# Side-chain preferences at a nanobody interface with RsmD

The target was 16S rRNA (guanine(966)-N(2))-methyltransferase RsmD from unclassified Deltaproteobacteria.

Target sequence: MRVIAGRFKKTKLVAPKTFSTRPVLDQVKEAIFNILFNISDMQVLDLFAGSGSMGIEALSRDAAHCTFVENGKLALKAISENIAKCSLQPENLVIPTSVQSAITQLEKKKKSFDLIFVDPPYLKNLLNPTLAKLAKSSLIHEESIIVAEHHPKEPIEADKLGLVLTDERRYGQTLISFLALCPQKEEDV

Starting nanobody, numbered sequentially along the chain: EVQLVESGGGVVQPGGSLRLSCAASGSTIRYSTMAWYRQAPGKQRELVALIRPWLGPVSADSVKGRFTISRVNAKDTVYLQMNSLRPEDTALYYCYMRRIRGGDTFEYWGQGTLVTVSS

This is the structural model for those sequences.
């Protein structure tokens, strides 16, 4: 797997040495960023970051910052290696905790994000609880976009979570869902 | 630096139609809330219509059914289609852009385009 475009283009990324993670295919990553188009100056959050492939791609395409959340030892080693390959300093970008804990910490620091990647391990009942916590958090705002990668057997319950599914693409057994905060009724107009 | 330039204002008879345009430069509008506001002489500025990223348009109650905001992200342009115009719609119409980045809010206003509805 590699960085596809931007200032780190063609940098080869190492994968975590574990059976519980799967690499994002370069074709799927390219398709996601083609849909997102221009992400310059965005604040990015990469939850369940794995190798950091999604967040590093965003940085390569001129995102202003990326926060990576990952707690697996092998994944943390891979993220640190990959960030260093881009001449970046991983100690300022990586939160080595569970996603639930990281969301709480980031709220206390009054952080907010424009683009959020959510790629939990498949079929572990992590997807919808994570989206629920995000939707209720101060980490996202009415202009934020969430990009969730998930298995078709783990559908997103967007309406129940206060989210709107704005686009969805299928690549074999992988769904990529784009989500935004559901507007509160009529209070702005 | 972001700039918004409105066009399409003018004089129109009651019951007529007009389309306002707002061209944005210096930033894509794709991820921003875009809106139209208006200010009639002696009145406060009021929201006319807005459109959030990823979501559909919403019009204020005073113009609902008559005015519709739209966006073309590829052109970085926002429109206001105004139908069934009334004399009370006479105002200076402003394009508005809100851009939220990392919890910081940036607001941009155009200079306005005048719409006059009179016989």
């Amino acid at each position: 797997m590699r960085v596809i475009a931007g200032r780190f283009k063609k940098t080869k990324l190492v994968a975590p040495k574990t059976f519980s993670t799967r690499p994002v295919l370069d074709q799927v990553k390219e398709a996601i960023f083609n849909i997102l188009f221009n992400i310059s100056d965005m604040q990015v959050l990469d939850l369940f970051a794995g190798s950091g492939s999604m967040g590093i791609e965003a940085l390569s395409r001129d995102a202003a910052h990326c926060t990576f959340v990952e707690n697996g030892k092998l994944a943390l080693k891979a993220i640190s290696e990959n960030i260093a390959k881009c001449s970046l300093q991983p100690e300022n970008l990586v939160i080595p905790t569970s996603v639930q804990s990281a969301i709480t910490q980031l709220e206390k620091k009054k952080k907010s994000f424009d683009l959020i990647f959510v790629d939990p391990p498949y079929l572990k009942n992590l997807l919808n609880p994570t989206l629920a916590k995000l939707a209720k958090s101060s980490l996202i705002h009415e202009e934020s976009i969430i990009v969730a990668e998930h298995h078709p057997k783990e559908p997103i319950e967007a309406d129940k979570l206060g989210l709107v599914l704005t686009d969805e693409r299928r690549y074999g057994q992988t769904l990529i869902s784009f989500l935004a905060l559901c507007p509160q009724k009529e209070e702005d107009v | 630096e972001v700039q918004l330039v409105e066009s399409g204002g003018g004089v129109v008879q009651p019951g007529g139609s007009l389309r306002l345009s707002c061209a944005a430069s210096g930033s894509t509008i794709r991820y921003s809330t875009m809106a139209w506001y208006r200010q009639a002489p002696g009145k406060q500025r009021e929201l006319v219509a807005l459109i959030r990223p990823w979501l559909g348009p919403v019009s204020a109650d005073s113009v609902k059914g008559r005015f519709t905001i739209s966006r073309v992200n590829a052109k970085d342009t926002v429109y206001l289609q105004m139908n069934s115009l009334r004399p009370e719609d006479t105002a200076l119409y402003y394009c508005y852009m809100r851009r939220i980045r990392g919890g910081d809010t940036f607001e941009y206003w155009g200079q306005g385009t005048l719409v006059t509805v009179s016989s």

All structures and binding effects described here were inferred by computation, not observed in experiments.

## CDR3 and the acidic loops

Round 1 tested R99M in the binder's CDR3, and the predicted change in binding was a decrease. R99 had formed a salt bridge with target D41, whereas the uncharged methionine only grazed target E143. Nearby, binder R101 lost its close fit against target D41 and M42. The cost may therefore have come from removing a positive charge near an acidic surface, from unsettling the loop, or from both. The starting design remained the incumbent, the best design so far.

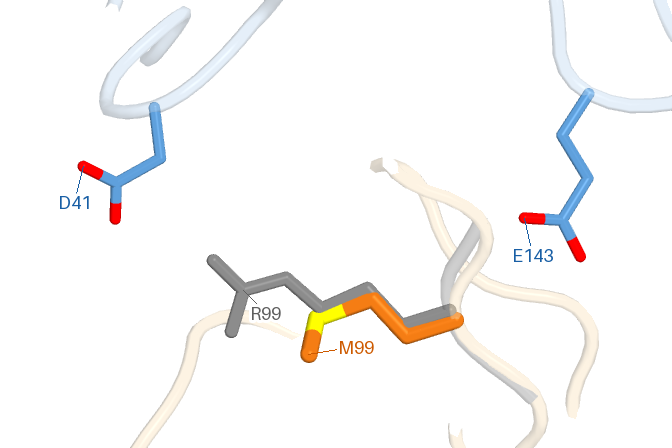
The R99M swap beside target D41 and E143, with the old side chain in gray, the new one in orange and target residues in blue. Here and below, any dashes link polar atoms that lie close in one sampled model; the text goes by what most predictions agree on, which may be fewer bonds.

In round 2, R98W, also in CDR3, was predicted to leave the binder holding the target far less tightly. R98 had formed salt bridges with target E142 and E143. The tryptophan variant could not be placed reliably on the target, so its contacts were unknown. A bulky, neutral ring was plausibly a poor substitute for a flexible cation beside these carboxylates, and arginine stayed.

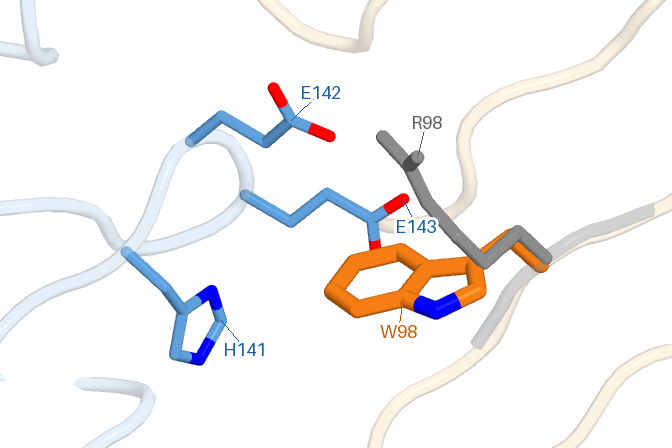
The R98W swap near target H141, E142 and E143, with the variant laid onto the earlier design's pose.

## CDR1 beside target F37 and E143

Round 3 introduced R30S in CDR1, which, put simply, made the modelled binder stick more tightly. R30 had rested against target F37, and the much shorter serine only brushed it. In CDR2, binder R52 gained contact with target P183, while binder W54 gained a hydrogen bond to the backbone of target E143 and drew away from target T166. Removing a long side chain may have let the binder settle differently, since the new contacts arose away from the swap. This variant became the incumbent.

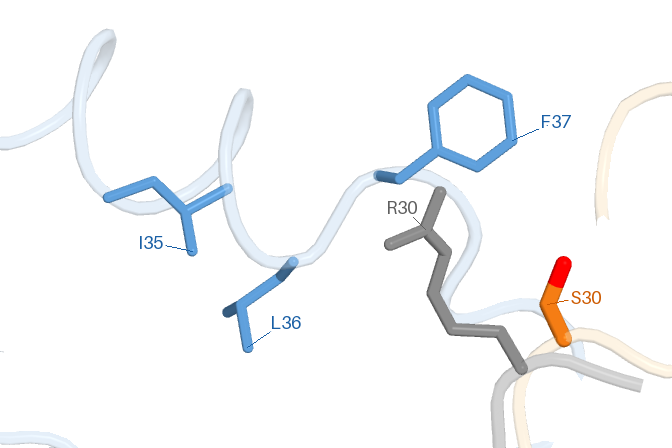
The R30S swap beside target I35, L36 and F37.

The CDR1 swap of round 4, S32T, probably made no real difference to computed binding. Serine and threonine both made only glancing contact with target E143, so the extra methyl group seemed to find little to do. Binder R98 gained a salt bridge with target E187 without evident benefit, and S32 was retained.

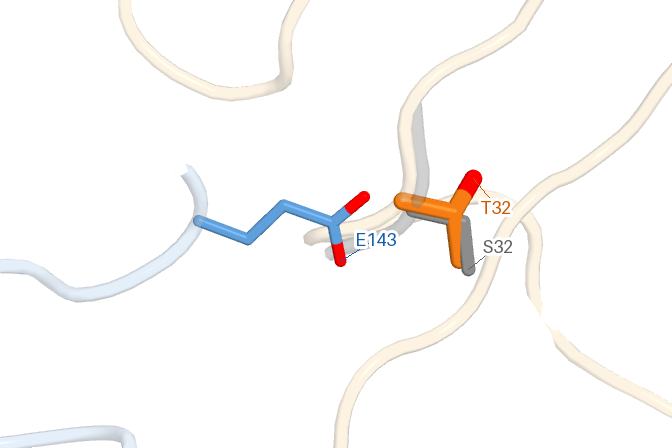
The S32T swap beside target E143.

Relative to the incumbent, Y31L in round 5 made the predicted interaction neither stronger nor weaker. Y31, in CDR1, had hydrogen-bonded to the backbone of target L36 and N38 and lain against target N38 and M42. Leucine, whose side chain cannot form hydrogen bonds, kept only the M42 contact. The aromatic ring and its hydroxyl thus appeared dispensable, but the swap offered no advantage and was not adopted.

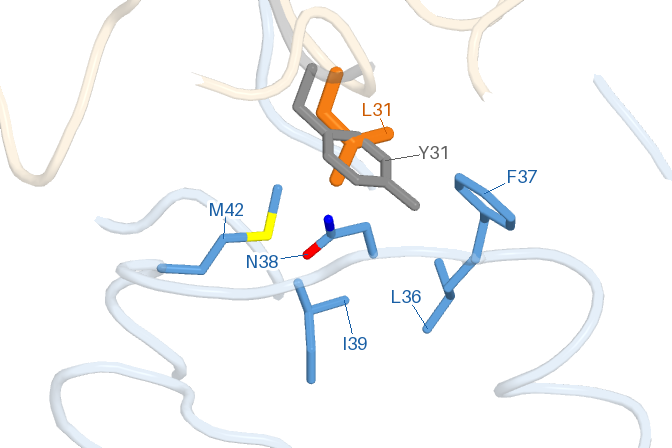
The Y31L swap beside target L36, F37, N38, I39 and M42.

For S32E in round 6, the predicted change in binding was a large decrease. Where serine had scarcely reached target E143, glutamate placed a negative charge close to it, and binder R99 also lost its salt bridge with target D41. Repulsion between the carboxylates was the likely cause, consistent with the tolerance of neutral threonine at the same position. The incumbent stood.

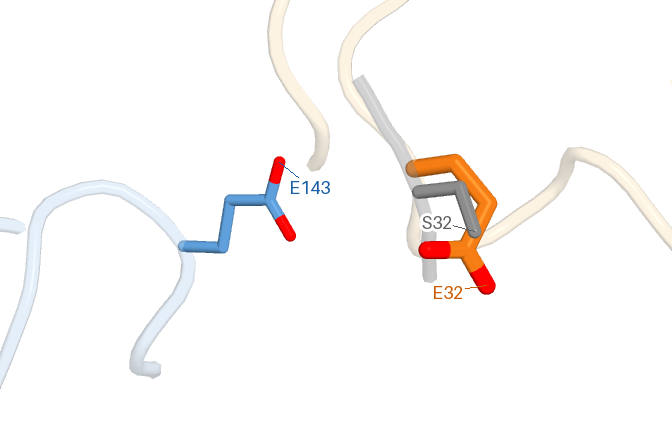
The S32E swap beside target E143.

## CDR3 and CDR2 around the target's H141–E143 loop

In round 7, the CDR3 swap I100V was expected to leave the binder gripping the target less tightly. I100 had nestled against target H141, E142 and E143, with a backbone hydrogen bond to E143. Valine, one carbon smaller, preserved that bond but no longer reached E142. Binder Y31 also lost its hydrogen bond to the backbone of target N38, and binder R98 its close fit against E142. Isoleucine apparently filled this site more completely, and it was kept.

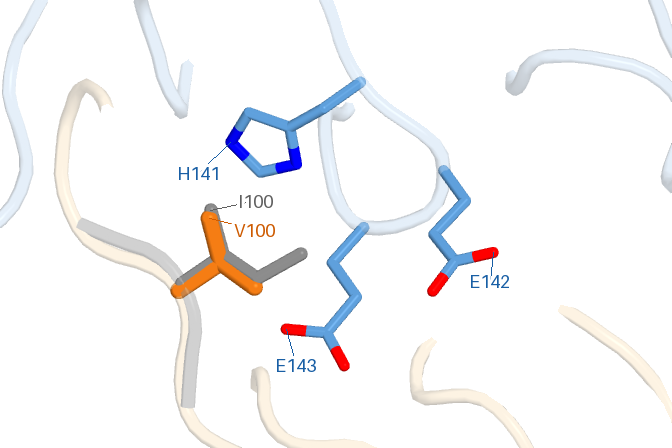
The I100V swap beside target H141, E142 and E143.

Round 8 tried R101K in CDR3, which made the modelled binder stick less tightly. In the incumbent, R101 lay against target M42, whereas lysine touched target D41 instead. Because both residues are positive, the result suggested that arginine's reach or its flat guanidinium group mattered beyond charge alone. The swap was set aside.

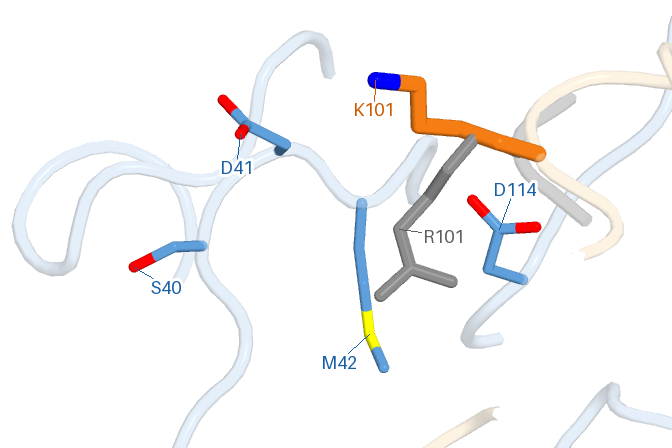
The R101K swap beside target S40, D41, M42 and D114.

W54N, the CDR2 swap of round 9, probably had no appreciable effect on computed binding. W54 had hydrogen-bonded to the backbone of target E143 and leaned on E143 and I145, while asparagine contacted target T166 instead. Binder Y31 shifted from target N38 to I145, and binder R52 left target P183. Binder Y37 and V58 gained contacts with target V189 and E186, respectively. These rearrangements may have offset the loss of the large ring, but with no net gain W54 remained.

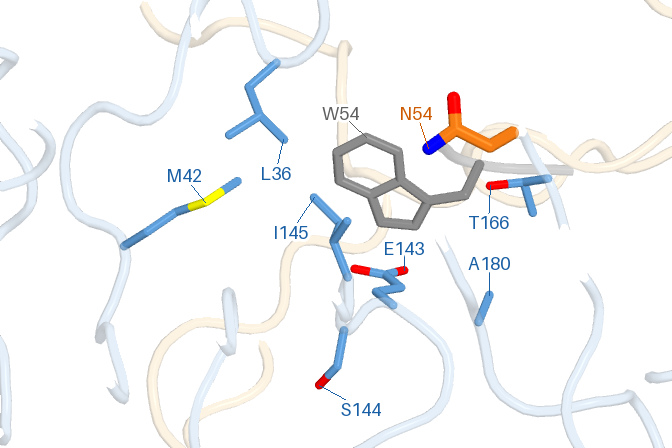
The W54N swap among target L36, M42, E143, S144, I145, T166 and A180.

Relative to the incumbent, R101Y in round 10 made the predicted interaction much weaker. Arginine had contacted target M42, but no dependable bound arrangement emerged for the tyrosine variant, leaving no contacts to explain the loss. Taken with the lysine result, this suggested that the position favored arginine's combination of length, shape and charge. R101 was again retained.

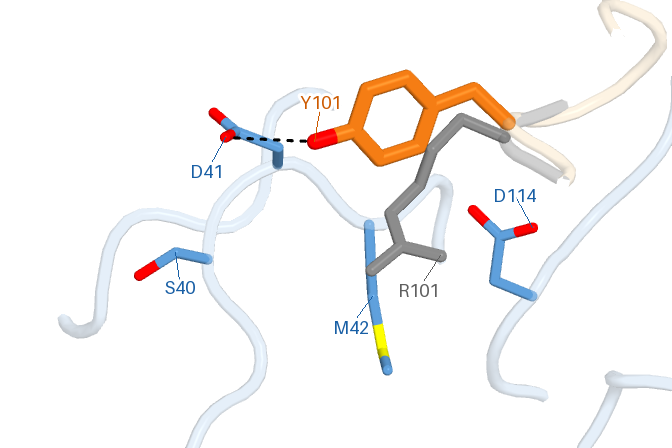
The R101Y swap near target S40, D41, M42 and D114.

For the CDR3 swap G103N in round 11, the predicted change in binding was an increase. Glycine, which has no side chain, had only skimmed target S112. Asparagine formed a hydrogen bond to the backbone of target K110, with no contacts lost elsewhere. A modest polar residue seemed to suit this spot because it could engage a backbone group that glycine had left unused. The variant, carrying R30S and G103N, became the incumbent.

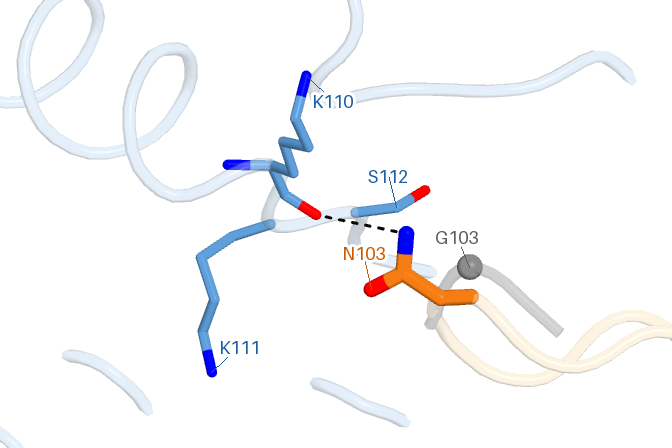
The G103N swap beside target K110, K111 and S112.

In round 12, R52F in CDR2 was predicted to leave the binder attached less tightly. R52 had lain against target E142 and formed a salt bridge with it. Phenylalanine gave up both interactions and met target P183 instead. That nonpolar contact apparently did not make up for losing a cation beside an acidic loop, and the swap was not carried forward.

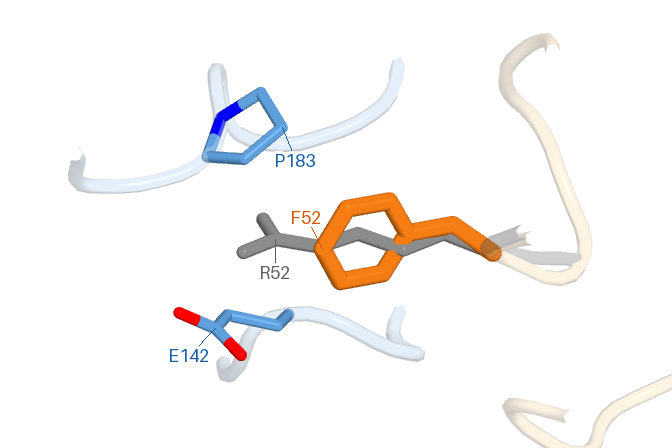
The R52F swap beside target E142 and P183.

## The surfaces at target N38 and E142

Round 13 returned to CDR1 with Y31N, which made the modelled binder stick more tightly. Asparagine lost tyrosine's hydrogen bond to the backbone of target L36 and its snug fit against target N38, but kept the hydrogen bond to the N38 backbone and the contact with target M42. Binder T28 now reached target N38, binder framework residue N73 reached target F37, and binder R101 hydrogen-bonded to the backbone of target S40. Meanwhile, binder W54 eased away from target E143 and binder R99 lost its salt bridge with target D41, so that bridge was evidently not essential.

Leucine had also been smaller than tyrosine yet brought no gain. The advantage therefore plausibly lay in combining compactness with hydrogen bonding. Y31N joined R30S and G103N in the new incumbent.

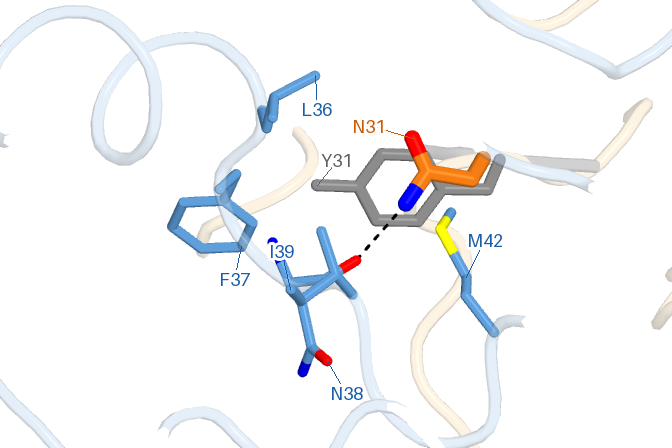
The Y31N swap beside target L36, F37, N38, I39 and M42.

Tried on this incumbent in round 14, R52F was predicted to impair binding severely. The salt bridge with target E142 again disappeared, although phenylalanine now touched both E142 and P183. The recently gained contacts of binder T28 with target N38 and of binder N73 with target F37 were also lost, which may have contributed to the larger penalty. Arginine was kept.

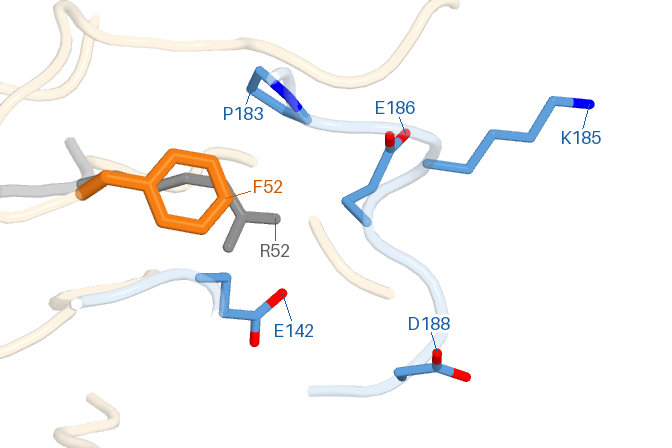
The R52F swap among target E142, P183, K185, E186 and D188.

Relative to the incumbent, the CDR1 swap T28I in round 15 left the predicted interaction about as strong as before. Threonine and isoleucine both rested against target N38, while binder N73 lost contact with target F37. Extra hydrophobic bulk seemed to offer little beside a polar asparagine, and T28 stayed.

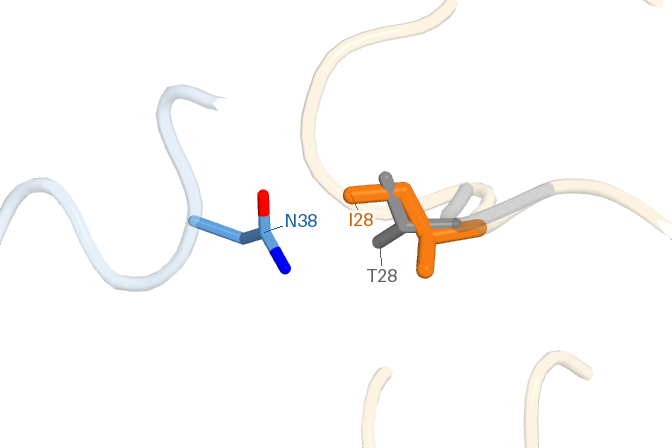
The T28I swap beside target N38.

For R98K in round 16, the predicted change in binding was essentially none. R98 had lain against target E142 and formed salt bridges with E142 and E143, whereas lysine kept only the bridge to E142. Binder I100 gained contact with E142, binder R52 lost its salt bridge to it, and binder T28 parted from target N38. Set against the tryptophan result, this suggested that a flexible positive side chain mattered more here than any exact pattern of salt bridges. The incumbent was unchanged.

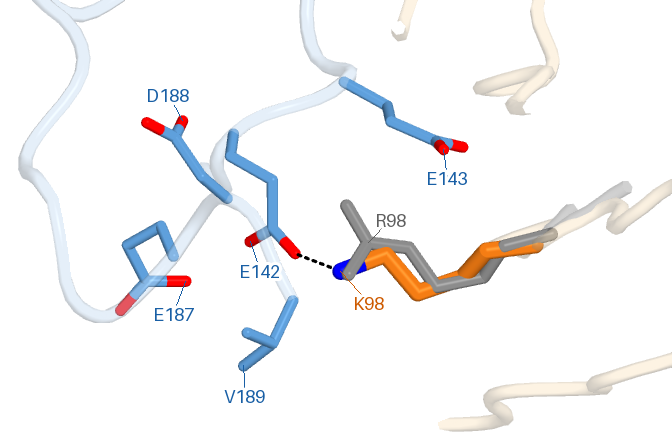
The R98K swap among target E142, E143, E187, D188 and V189.

## The interface as a whole

The best design overall carried R30S, Y31N and G103N. It was predicted to bind far better than the starting nanobody, and its interface was modelled with confidence.

Final sequence: EVQLVESGGGVVQPGGSLRLSCAASGSTISNSTMAWYRQAPGKQRELVALIRPWLGPVSADSVKGRFTISRVNAKDTVYLQMNSLRPEDTALYYCYMRRIRGNDTFEYWGQGTLVTVSS

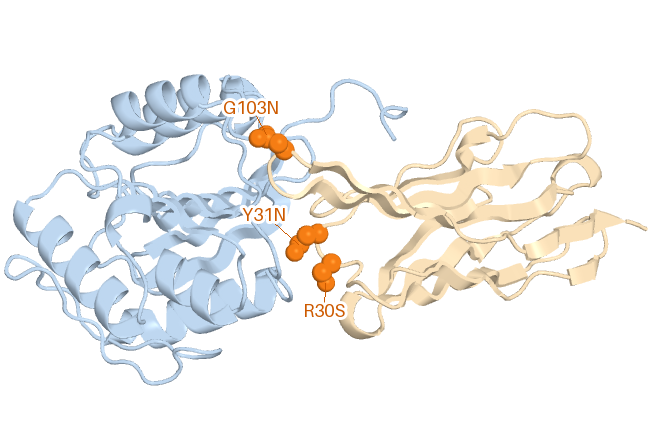
The whole final complex, with the target in pale blue, the binder in pale orange and the side chains that differ from the start as orange spheres.

The modelled interface centered on the target's H141–E143 loop, where the predictions favored arginine at binder position 52, arginine or lysine at 98, and isoleucine over valine at 100. Binder T33, P53 and L55 also contacted the target, though their preferences went untested. Toward target D41 and M42, arginine was preferred to methionine at 99 and to lysine or tyrosine at 101.

Around that center, the predictions favored small polar residues: serine at 30 beside target F37, and asparagine at 31 and 103, within hydrogen-bonding reach of the target backbone at N38 and K110. Positions 28 and 54 tolerated the alternatives tried, and position 32 accepted serine or threonine. The changes to avoid, on these predictions, were a negative charge at 32 beside target E143 and aromatic rings in place of the arginines at 52, 98 and 101.